# Antibody Fv variants against an Actinomycetota YlxP-like protein

The target is a YlxP-like protein from Actinomycetota: MFTGILTLDLRLGDVHSLKEKRGVVRPILAEVRRRFEVAVAEVGHLDLHRRSLIGVAVIAADAAHCRHVLEACERWVADRPDVELLSAHQRLVGEEDDE

The starting Fv, numbered sequentially along each chain: VH: EVQLVESGGGLVQPGGSLRLSCAASGFDFEYRLMNWVRQAPGKGLEWVGEIRIKNISYTTHYAESVKGRFTISRDDSKNSLYLQMNSLKTEDTAVYYCARGHFGPGGSSRRKYNEDPWGQGTTVTVSS VL: DIVMTQTPLSLSVTPGQPASISCKSSQSLVLDDGFTYLNWVLQKPGQSPQRLIYEVSKRDSGVPDRFSGSGSGTDFTLKISRVEAEDVGVYYCMQDLGLPTFGQGTKLEIK

This is the structural model for those sequences.
Amino acid sequence: MFTGILTLDLRLGDVHSLKEKRGVVRPILAEVRRRFEVAVAEVGHLDLHRRSLIGVAVIAADAAHCRHVLEACERWVADRPDVELLSAHQRLVGEEDDE
Amino acid sequence: EVQLVESGGGLVQPGGSLRLSCAASGFDFEYRLMNWVRQAPGKGLEWVGEIRIKNISYTTHYAESVKGRFTISRDDSKNSLYLQMNSLKTEDTAVYYCARGHFGPGGSSRRKYNEDPWGQGTTVTVSS
Amino acid sequence: DIVMTQTPLSLSVTPGQPASISCKSSQSLVLDDGFTYLNWVLQKPGQSPQRLIYEVSKRDSGVPDRFSGSGSGTDFTLKISRVEAEDVGVYYCMQDLGLPTFGQGTKLEIK
């Protein structure tokens, strides 16, 4: 069993309040959850108007499936016109060593 | 390619009204903040106002010199930006440019969104 | 409003020589997101404005590497390492931390 974790650091230029930030970030979280059937939440930069750290998690039987889903999430988010993806970090946690 | 084309300029008397248009193409207009910037004859650039995107309720902001007299609007289905100018004064005489907002996302489509195009401008002359 | 002050307002340069333009803001342009909201815009004679540099030092597409931006906080500089005839025009610094404002412009001429 493998758990895939993806962290996306986003820049949200042209945002001047936390209310405006929610108008940009909330639709992204909802679409990622719906499209890829993953756990997703804002996990950092909560008090910054123009920055958001998004965490994504998926559980699968094999590591390749986790990587595929997380790569799809990353590509979809990177293509959003209202954000800039600054960095992405993927990590796998599993119990198998020799597959 | 990214293009912005302004139109609707002309000669108008003080106290009059004029409506400018900006036709946009080559990018996802509905996701971009749009600006109006003006340049009086022989002077520098002056920001006039902005209009934001649908997800932020099309919020507008204006320079103090035009607040209450100018109204910015947009029609995302037509890729068009508008400037309604009322109660015009002689100091409003300028070339008016539409400009895409500074912010653009990264990725392969980011080259289009990181270019900061300006239109060619349309001239407004306010004289008695 | 954030006031942007440029010096010099006019600059005459021999081709091949360097040029330097200073821009000062009335308050820091650094936001707690780690970015600095300072841009440089060029208006060539008879043309509309075009952005050269964003985020202090990042060149836009197609901008030659002889253009470089630097600075921090409230003090910024645009340098042209070797001025060419095509570089003539008016250079503006512009901030977009708050509602956008421009410097007065620096006219660059060839002597």

All structures and binding outcomes here are computed predictions, and none comes from an experiment.

## Design 1

Threonine in place of VH Tyr31, arginine in place of VH Phe103 and valine in place of VL Phe35 give a predicted loss against the starting design. Originally, VH Tyr31 rests on target Pro81, VH Phe103 covers target Arg11, Leu12 and Gly13, and VL Phe35 meets target Arg11 and Leu86. The variant cannot be placed reliably. Removing three aromatic rings probably costs packing, but their effects cannot be separated.

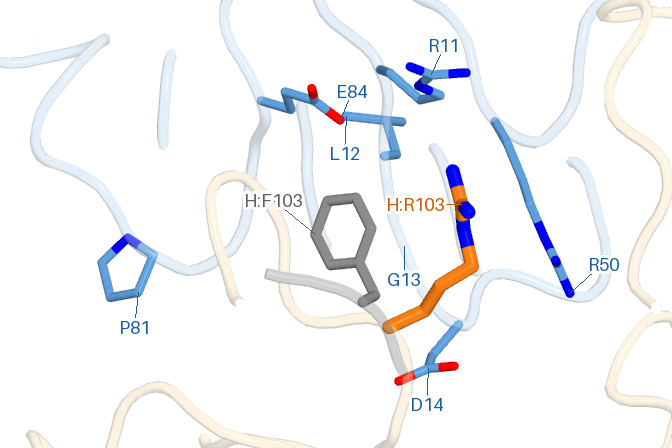
Arginine (orange) in place of VH Phe103 (gray), with target residues in blue, including Arg11, Leu12 and Gly13. Dashes in these pictures mark polar contacts in a single prediction; the text follows the consensus of the predictions, so the two can differ.

## Design 2

With aspartate in place of VH Leu33, glycine in place of VH Pro105 and tyrosine in place of VL Phe35, predicted binding is weaker. The leucine lies against target Asp14, the proline against target Pro81, and the phenylalanine against target Arg11 and Leu86. No dependable pose emerges, though an aspartate beside target Asp14 would plausibly be repelled.

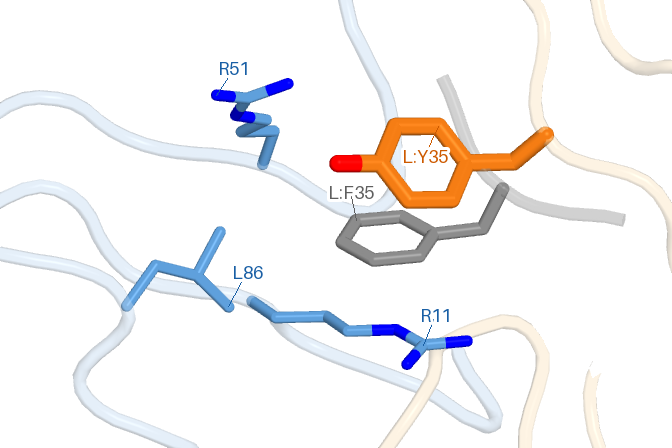
Tyrosine in place of VL Phe35, overlaid on the earlier pose with target Arg11, Arg51 and Leu86.

## Design 3

Lysine in place of VH Leu33 brings a predicted gain. Like the leucine, it packs against target Asp14, but its amine adds a salt bridge. Elsewhere, VL Tyr37 gains a hydrogen bond to target Arg50. Pairing the carboxylate with a positive charge is the likely benefit, and this design becomes the incumbent.

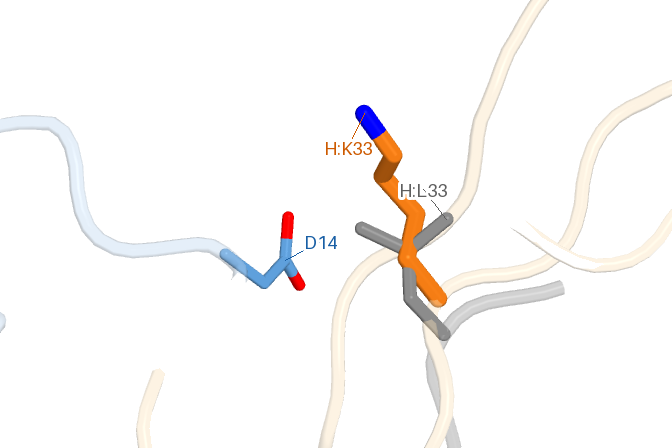
Lysine in place of VH Leu33, with target Asp14.

## Design 4

Arginine in place of both VH Tyr113 and VL Tyr37 produces a large predicted loss. VH Tyr113 has no lasting target contact, whereas VL Tyr37 packs against target Arg50 and hydrogen-bonds to it. The new arrangement is uncertain, but putting one arginine opposite another may trade those contacts for repulsion.

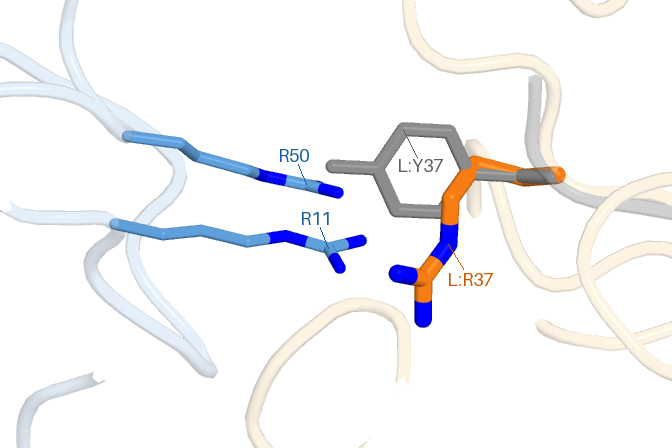
Arginine in place of VL Tyr37, overlaid on the earlier pose with target Arg11 and Arg50.

## Design 5

A design with tyrosine in place of VH Lys33, alanine in place of VH Ile53 and phenylalanine in place of VH Gly107 is inferior by the score. The pose shifts, and the tyrosine touches target Asp14 without the lysine's salt bridge, a plausible cost. VH position 53 makes no steady contact either way. The glycine grazes target Ala78, Val83 and Glu84, while the phenylalanine finds no stable partner.

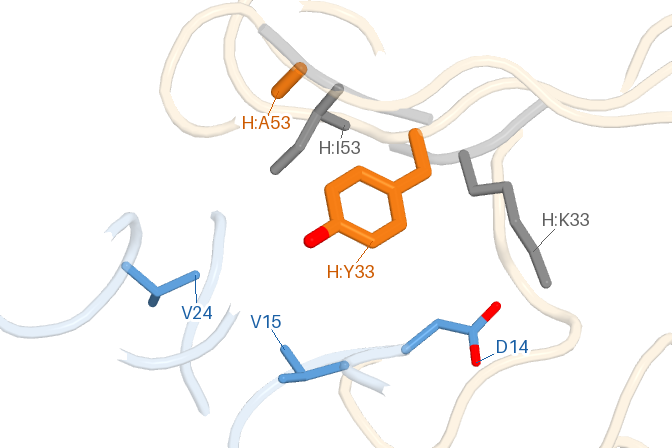
Tyrosine in place of VH Lys33 and alanine in place of VH Ile53, with target Asp14, Val15 and Val24.

## Design 6

For alanine in place of VL Leu31 and glutamine in place of VL Phe35, the predicted effect is strongly negative. In the incumbent, the leucine leans on target Arg50 and the phenylalanine on target Arg11 and Leu86. The variant has no trustworthy pose. Arginine offers a carbon stem and a flat head for packing, which smaller or more polar side chains may cover poorly.

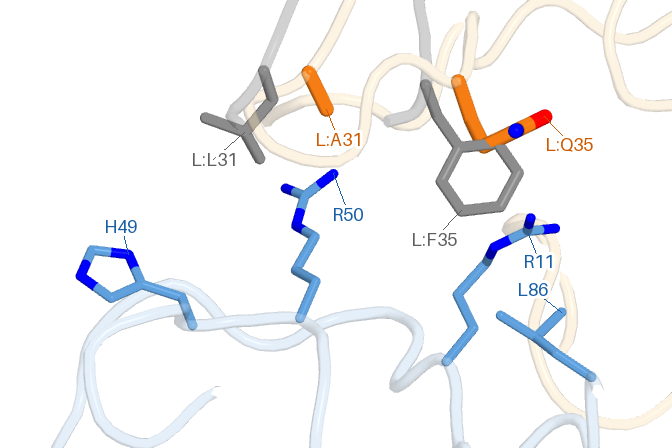
Glutamine in place of VL Phe35 and alanine in place of VL Leu31, with target Arg11, His49, Arg50 and Leu86.

## Design 7

Alanine in place of VH Arg52 and serine in place of VL Phe35 make predicted binding much weaker. The arginine hydrogen-bonds to the backbone of target Asp14, lies against target His16 and forms a salt bridge with target Glu20. The new contacts are unresolved, but alanine cannot supply those polar interactions, and serine is probably too small to span target Arg11 and Leu86.

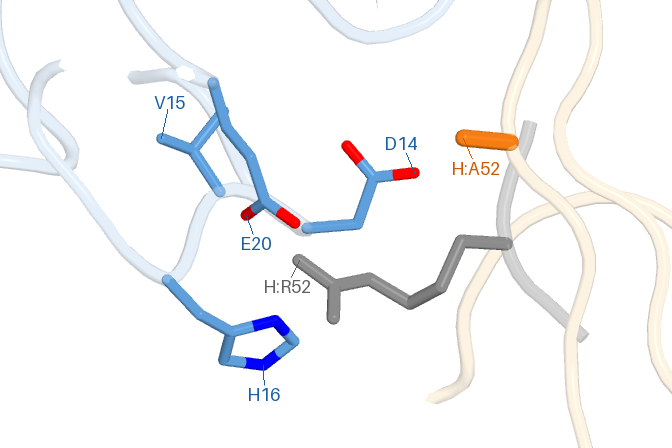
Alanine in place of VH Arg52, with target Asp14, Val15, His16 and Glu20.

## Design 8

Leucine in place of VH Pro105 yields a predicted loss. The proline sits against target Asp82 and Val83, whereas the leucine holds no steady contact. VH His102 now reaches target Asp14 and the VL Asp96 backbone bonds to target Arg50, but VL Tyr37 loses its hydrogen bond to that arginine. The new contacts apparently fail to compensate.

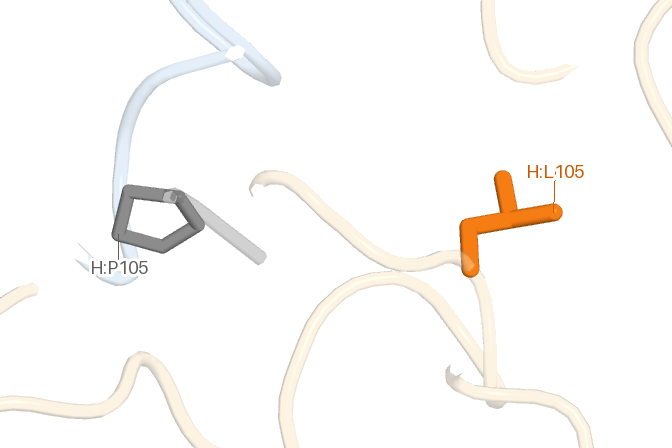
Leucine in place of VH Pro105, with the old binder overlaid on the new pose.

## Design 9

Glutamate in place of VH Ser108 and isoleucine in place of VL Phe35 leave the design far inferior by the score. The serine has no persistent target contact, and the variant cannot be positioned with confidence. Branched isoleucine may fit target Arg11 and Leu86 less well than a flat ring, although the added charge could also contribute.

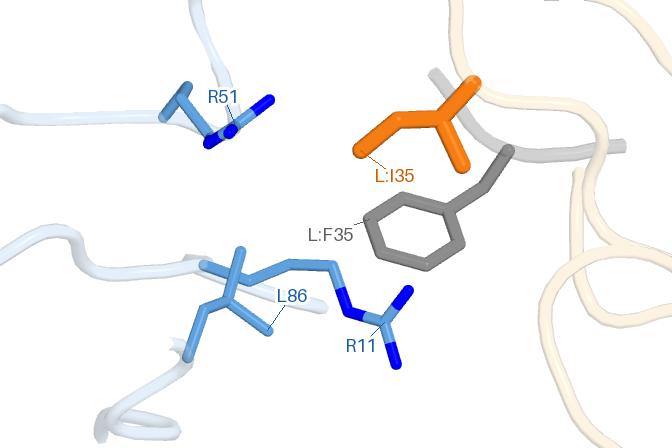
Isoleucine in place of VL Phe35, with target Arg11, Arg51 and Leu86.

## Design 10

With asparagine in place of both VH Pro105 and VL Phe35, the predicted loss is large. The proline's packing on target Asp82 and Val83 and the phenylalanine's on target Arg11 and Leu86 are both at stake. Small polar amides are probably poor substitutes, though there is no reliable pose to show it.

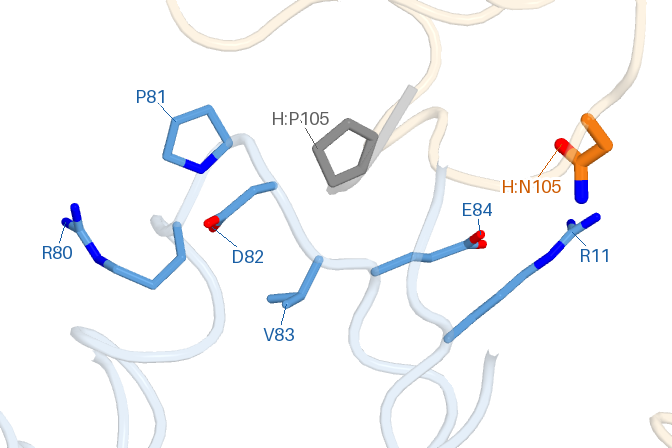
Asparagine in place of VH Pro105, overlaid on the earlier pose with target residues including Pro81, Asp82 and Val83.

## Design 11

Threonine in place of VH Ser108, aspartate in place of VH Tyr113 and tryptophan in place of VL Tyr37 have a negative predicted effect. Neither VH position has a steady contact beforehand, and afterwards only the threonine brushes the target, at Val83 and Glu84. The tryptophan packs against target Arg11 and Arg50 but lacks the tyrosine's hydrogen bond.

As the pose shifts, VH Arg32 reaches target Pro81, VL Phe35 reaches target Arg51 and the VL Asp96 backbone bonds to target Arg50, while VH Lys33 stops packing on target Asp14. These mixed changes point to no single cause.

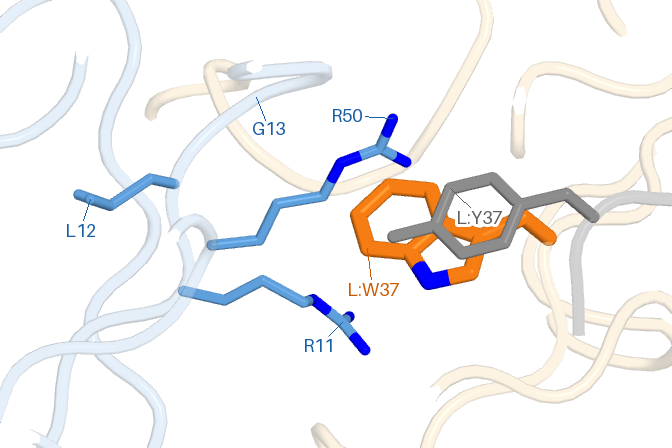
Tryptophan in place of VL Tyr37, with target Arg11, Leu12, Gly13 and Arg50.

## Design 12

With alanine in place of VH Asp28 and leucine in place of VH Pro105, predicted binding is stronger. The alanine gives up the aspartate's contact with target Pro81. The leucine exchanges the proline's packing for glancing contacts with target Arg80, Pro81, Val83 and Glu84, and VL Tyr37 gains a hydrogen bond to target Arg11.

The leucine alone loses in design 8, so the alanine makes the difference in this background. It may help by removing a negative charge near target Asp79 and Asp82, although the contacts do not establish this. Both edits join VH Lys33 in the incumbent.

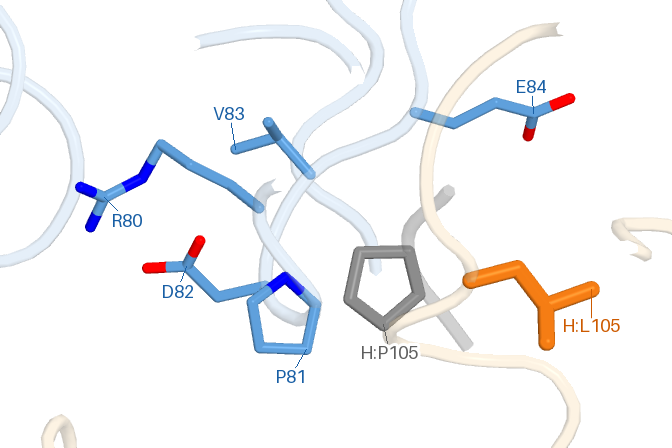
Leucine in place of VH Pro105, with target Arg80 through Glu84.

## Design 13

Lysine in place of VH Arg110 and tyrosine in place of VL Glu55 cause a large predicted loss. Where the arginine skims target Ala78, the lysine packs against it and bonds to its backbone. The tyrosine lies on target Arg11 and hydrogen-bonds to it and to target Glu84, but the glutamate's salt bridge to that arginine disappears. VL Asp32 and Asp33 also lose their packing on target Leu48 and Arg50, respectively. The charge pair and that packing may outweigh the added hydrogen bonds.

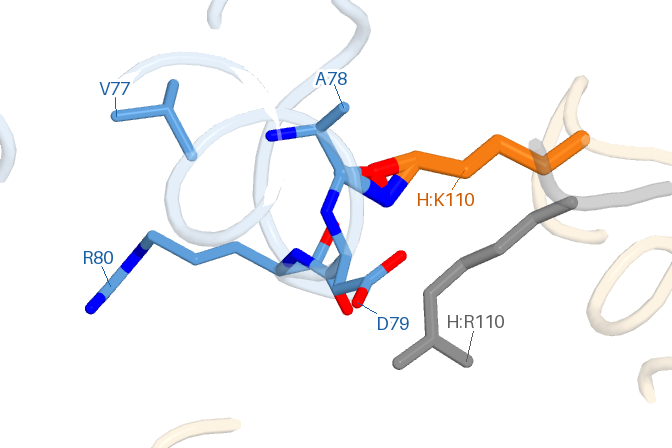
Lysine in place of VH Arg110, with target Val77, Ala78, Asp79 and Arg80.

## Design 14

The combination of asparagine in place of VH Arg52, arginine in place of VH Ser109 and tyrosine in place of VL Phe35 is inferior by the score. VH Arg52 forms salt bridges with target Asp14 and Glu20 and bonds to the former's backbone, while asparagine manages only a hydrogen bond to the latter. VH position 109 loses its light touch on target Ala78, and the tyrosine keeps target Arg11 but not Leu86.

In the shifted pose, VH Lys33 bonds to the target Asp14 backbone, VH Asn55 meets target Gly23 and VH Leu105 meets target Arg11. VL Asp33 loses its packing on target Arg50 and its backbone bond to target Arg51. Reduced charge pairing is one plausible contributor.

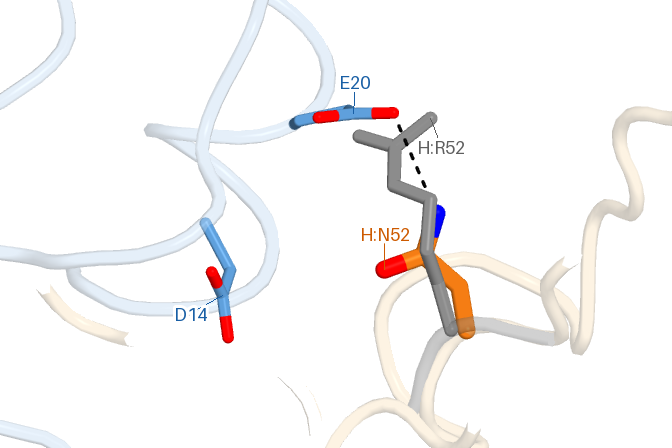
Asparagine in place of VH Arg52, with target Asp14 and Glu20 and the old binder overlaid on the new pose.

## Design 15

Serine in place of VH Glu50, alanine in place of VH Gly107 and glycine in place of VH Ser109 give a large predicted gain. The glutamate sits close to the like-charged target Asp14, whereas the serine makes no steady contact. VH position 107 moves from grazing target Ala78 to grazing target Glu84, and VH position 109 brushes target Asp79 as well as Ala78.

The pose shifts so that VH Arg32 packs against target Asp82 with a salt bridge, and the VH Lys33 backbone bonds to the same residue. VH Tyr31 leaves target Pro81, and target Asp14 loses its packing with VH Lys33 and its salt bridge with VH Arg52. Relieved repulsion and altered loop flexibility may both help, but no edit is tested alone. All three are carried forward.

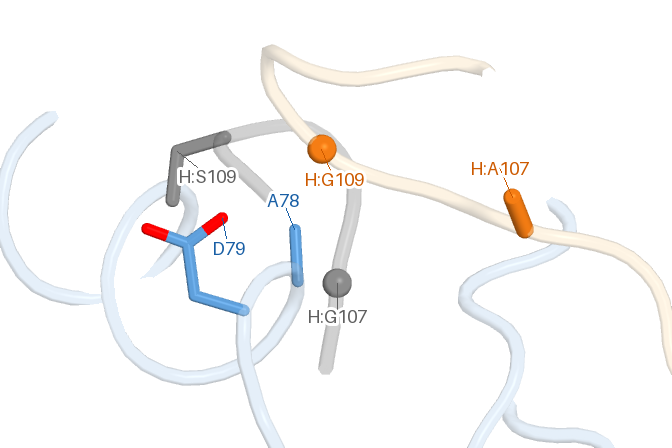
Alanine in place of VH Gly107 and glycine in place of VH Ser109, with target Ala78 and Asp79 and the old binder overlaid on the new pose.

## What the predictions favor

Design 15 is the best overall, far superior to the start by the score, and its interface is confidently modelled. It carries VH Ala28, Lys33, Ser50, Leu105, Ala107 and Gly109, with VL unchanged.

Its sequence: VH: EVQLVESGGGLVQPGGSLRLSCAASGFAFEYRKMNWVRQAPGKGLEWVGSIRIKNISYTTHYAESVKGRFTISRDDSKNSLYLQMNSLKTEDTAVYYCARGHFGLGASGRRKYNEDPWGQGTTVTVSS VL: DIVMTQTPLSLSVTPGQPASISCKSSQSLVLDDGFTYLNWVLQKPGQSPQRLIYEVSKRDSGVPDRFSGSGSGTDFTLKISRVEAEDVGVYYCMQDLGLPTFGQGTKLEIK

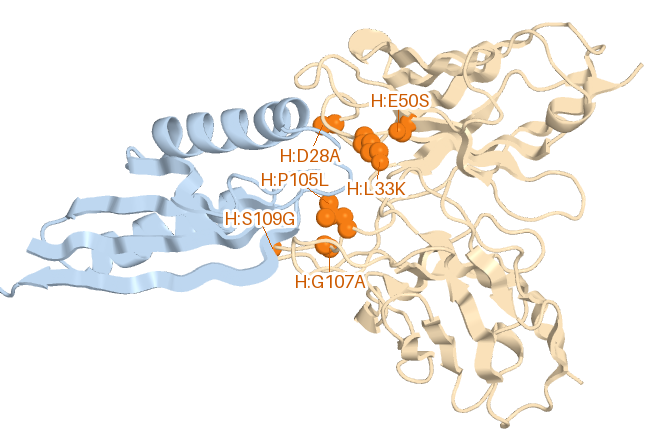
The whole final complex, with the target pale blue, the binder pale orange and side chains that differ from the start as orange spheres.

The predictions favor positive VH side chains opposite the target's acids: Lys33 for target Asp14, Arg32 for target Asp82 and Arg110 for target Asp79. Only the lysine is supported by an isolated edit. VH Arg52 and His102 hydrogen-bond to the target Asp14 backbone, while hydrophobic VH Ile56 covers target Glu20, Gly23 and Val24 on a helix.

In CDR-H3, the favored pose sets VH Leu105 against target Arg11 to Gly13 and Asp82 to Glu84, a fit that depends on the accompanying edits. Small neighbors supply hydrogen bonds: VH Gly104 to target Arg11, VH Gly106 to target Glu84, and VH Ser108 to the backbone of target Ala78 and Leu85.

On VL, the preference is for hydrophobic and aromatic packing, with Leu31 and Tyr37 against target Arg50 and Phe35 against target Arg11, Arg51 and Leu86. Backbone bonds from VL Asp33, Asp96 and Leu97 support this patch. Every design replacing VL Phe35 shows a predicted loss, though always alongside other edits.

With the same caution about combined edits, the predictions disfavor acids near target Asp14, a positive charge facing target Arg50, and giving up VH Arg52 or VL Glu55.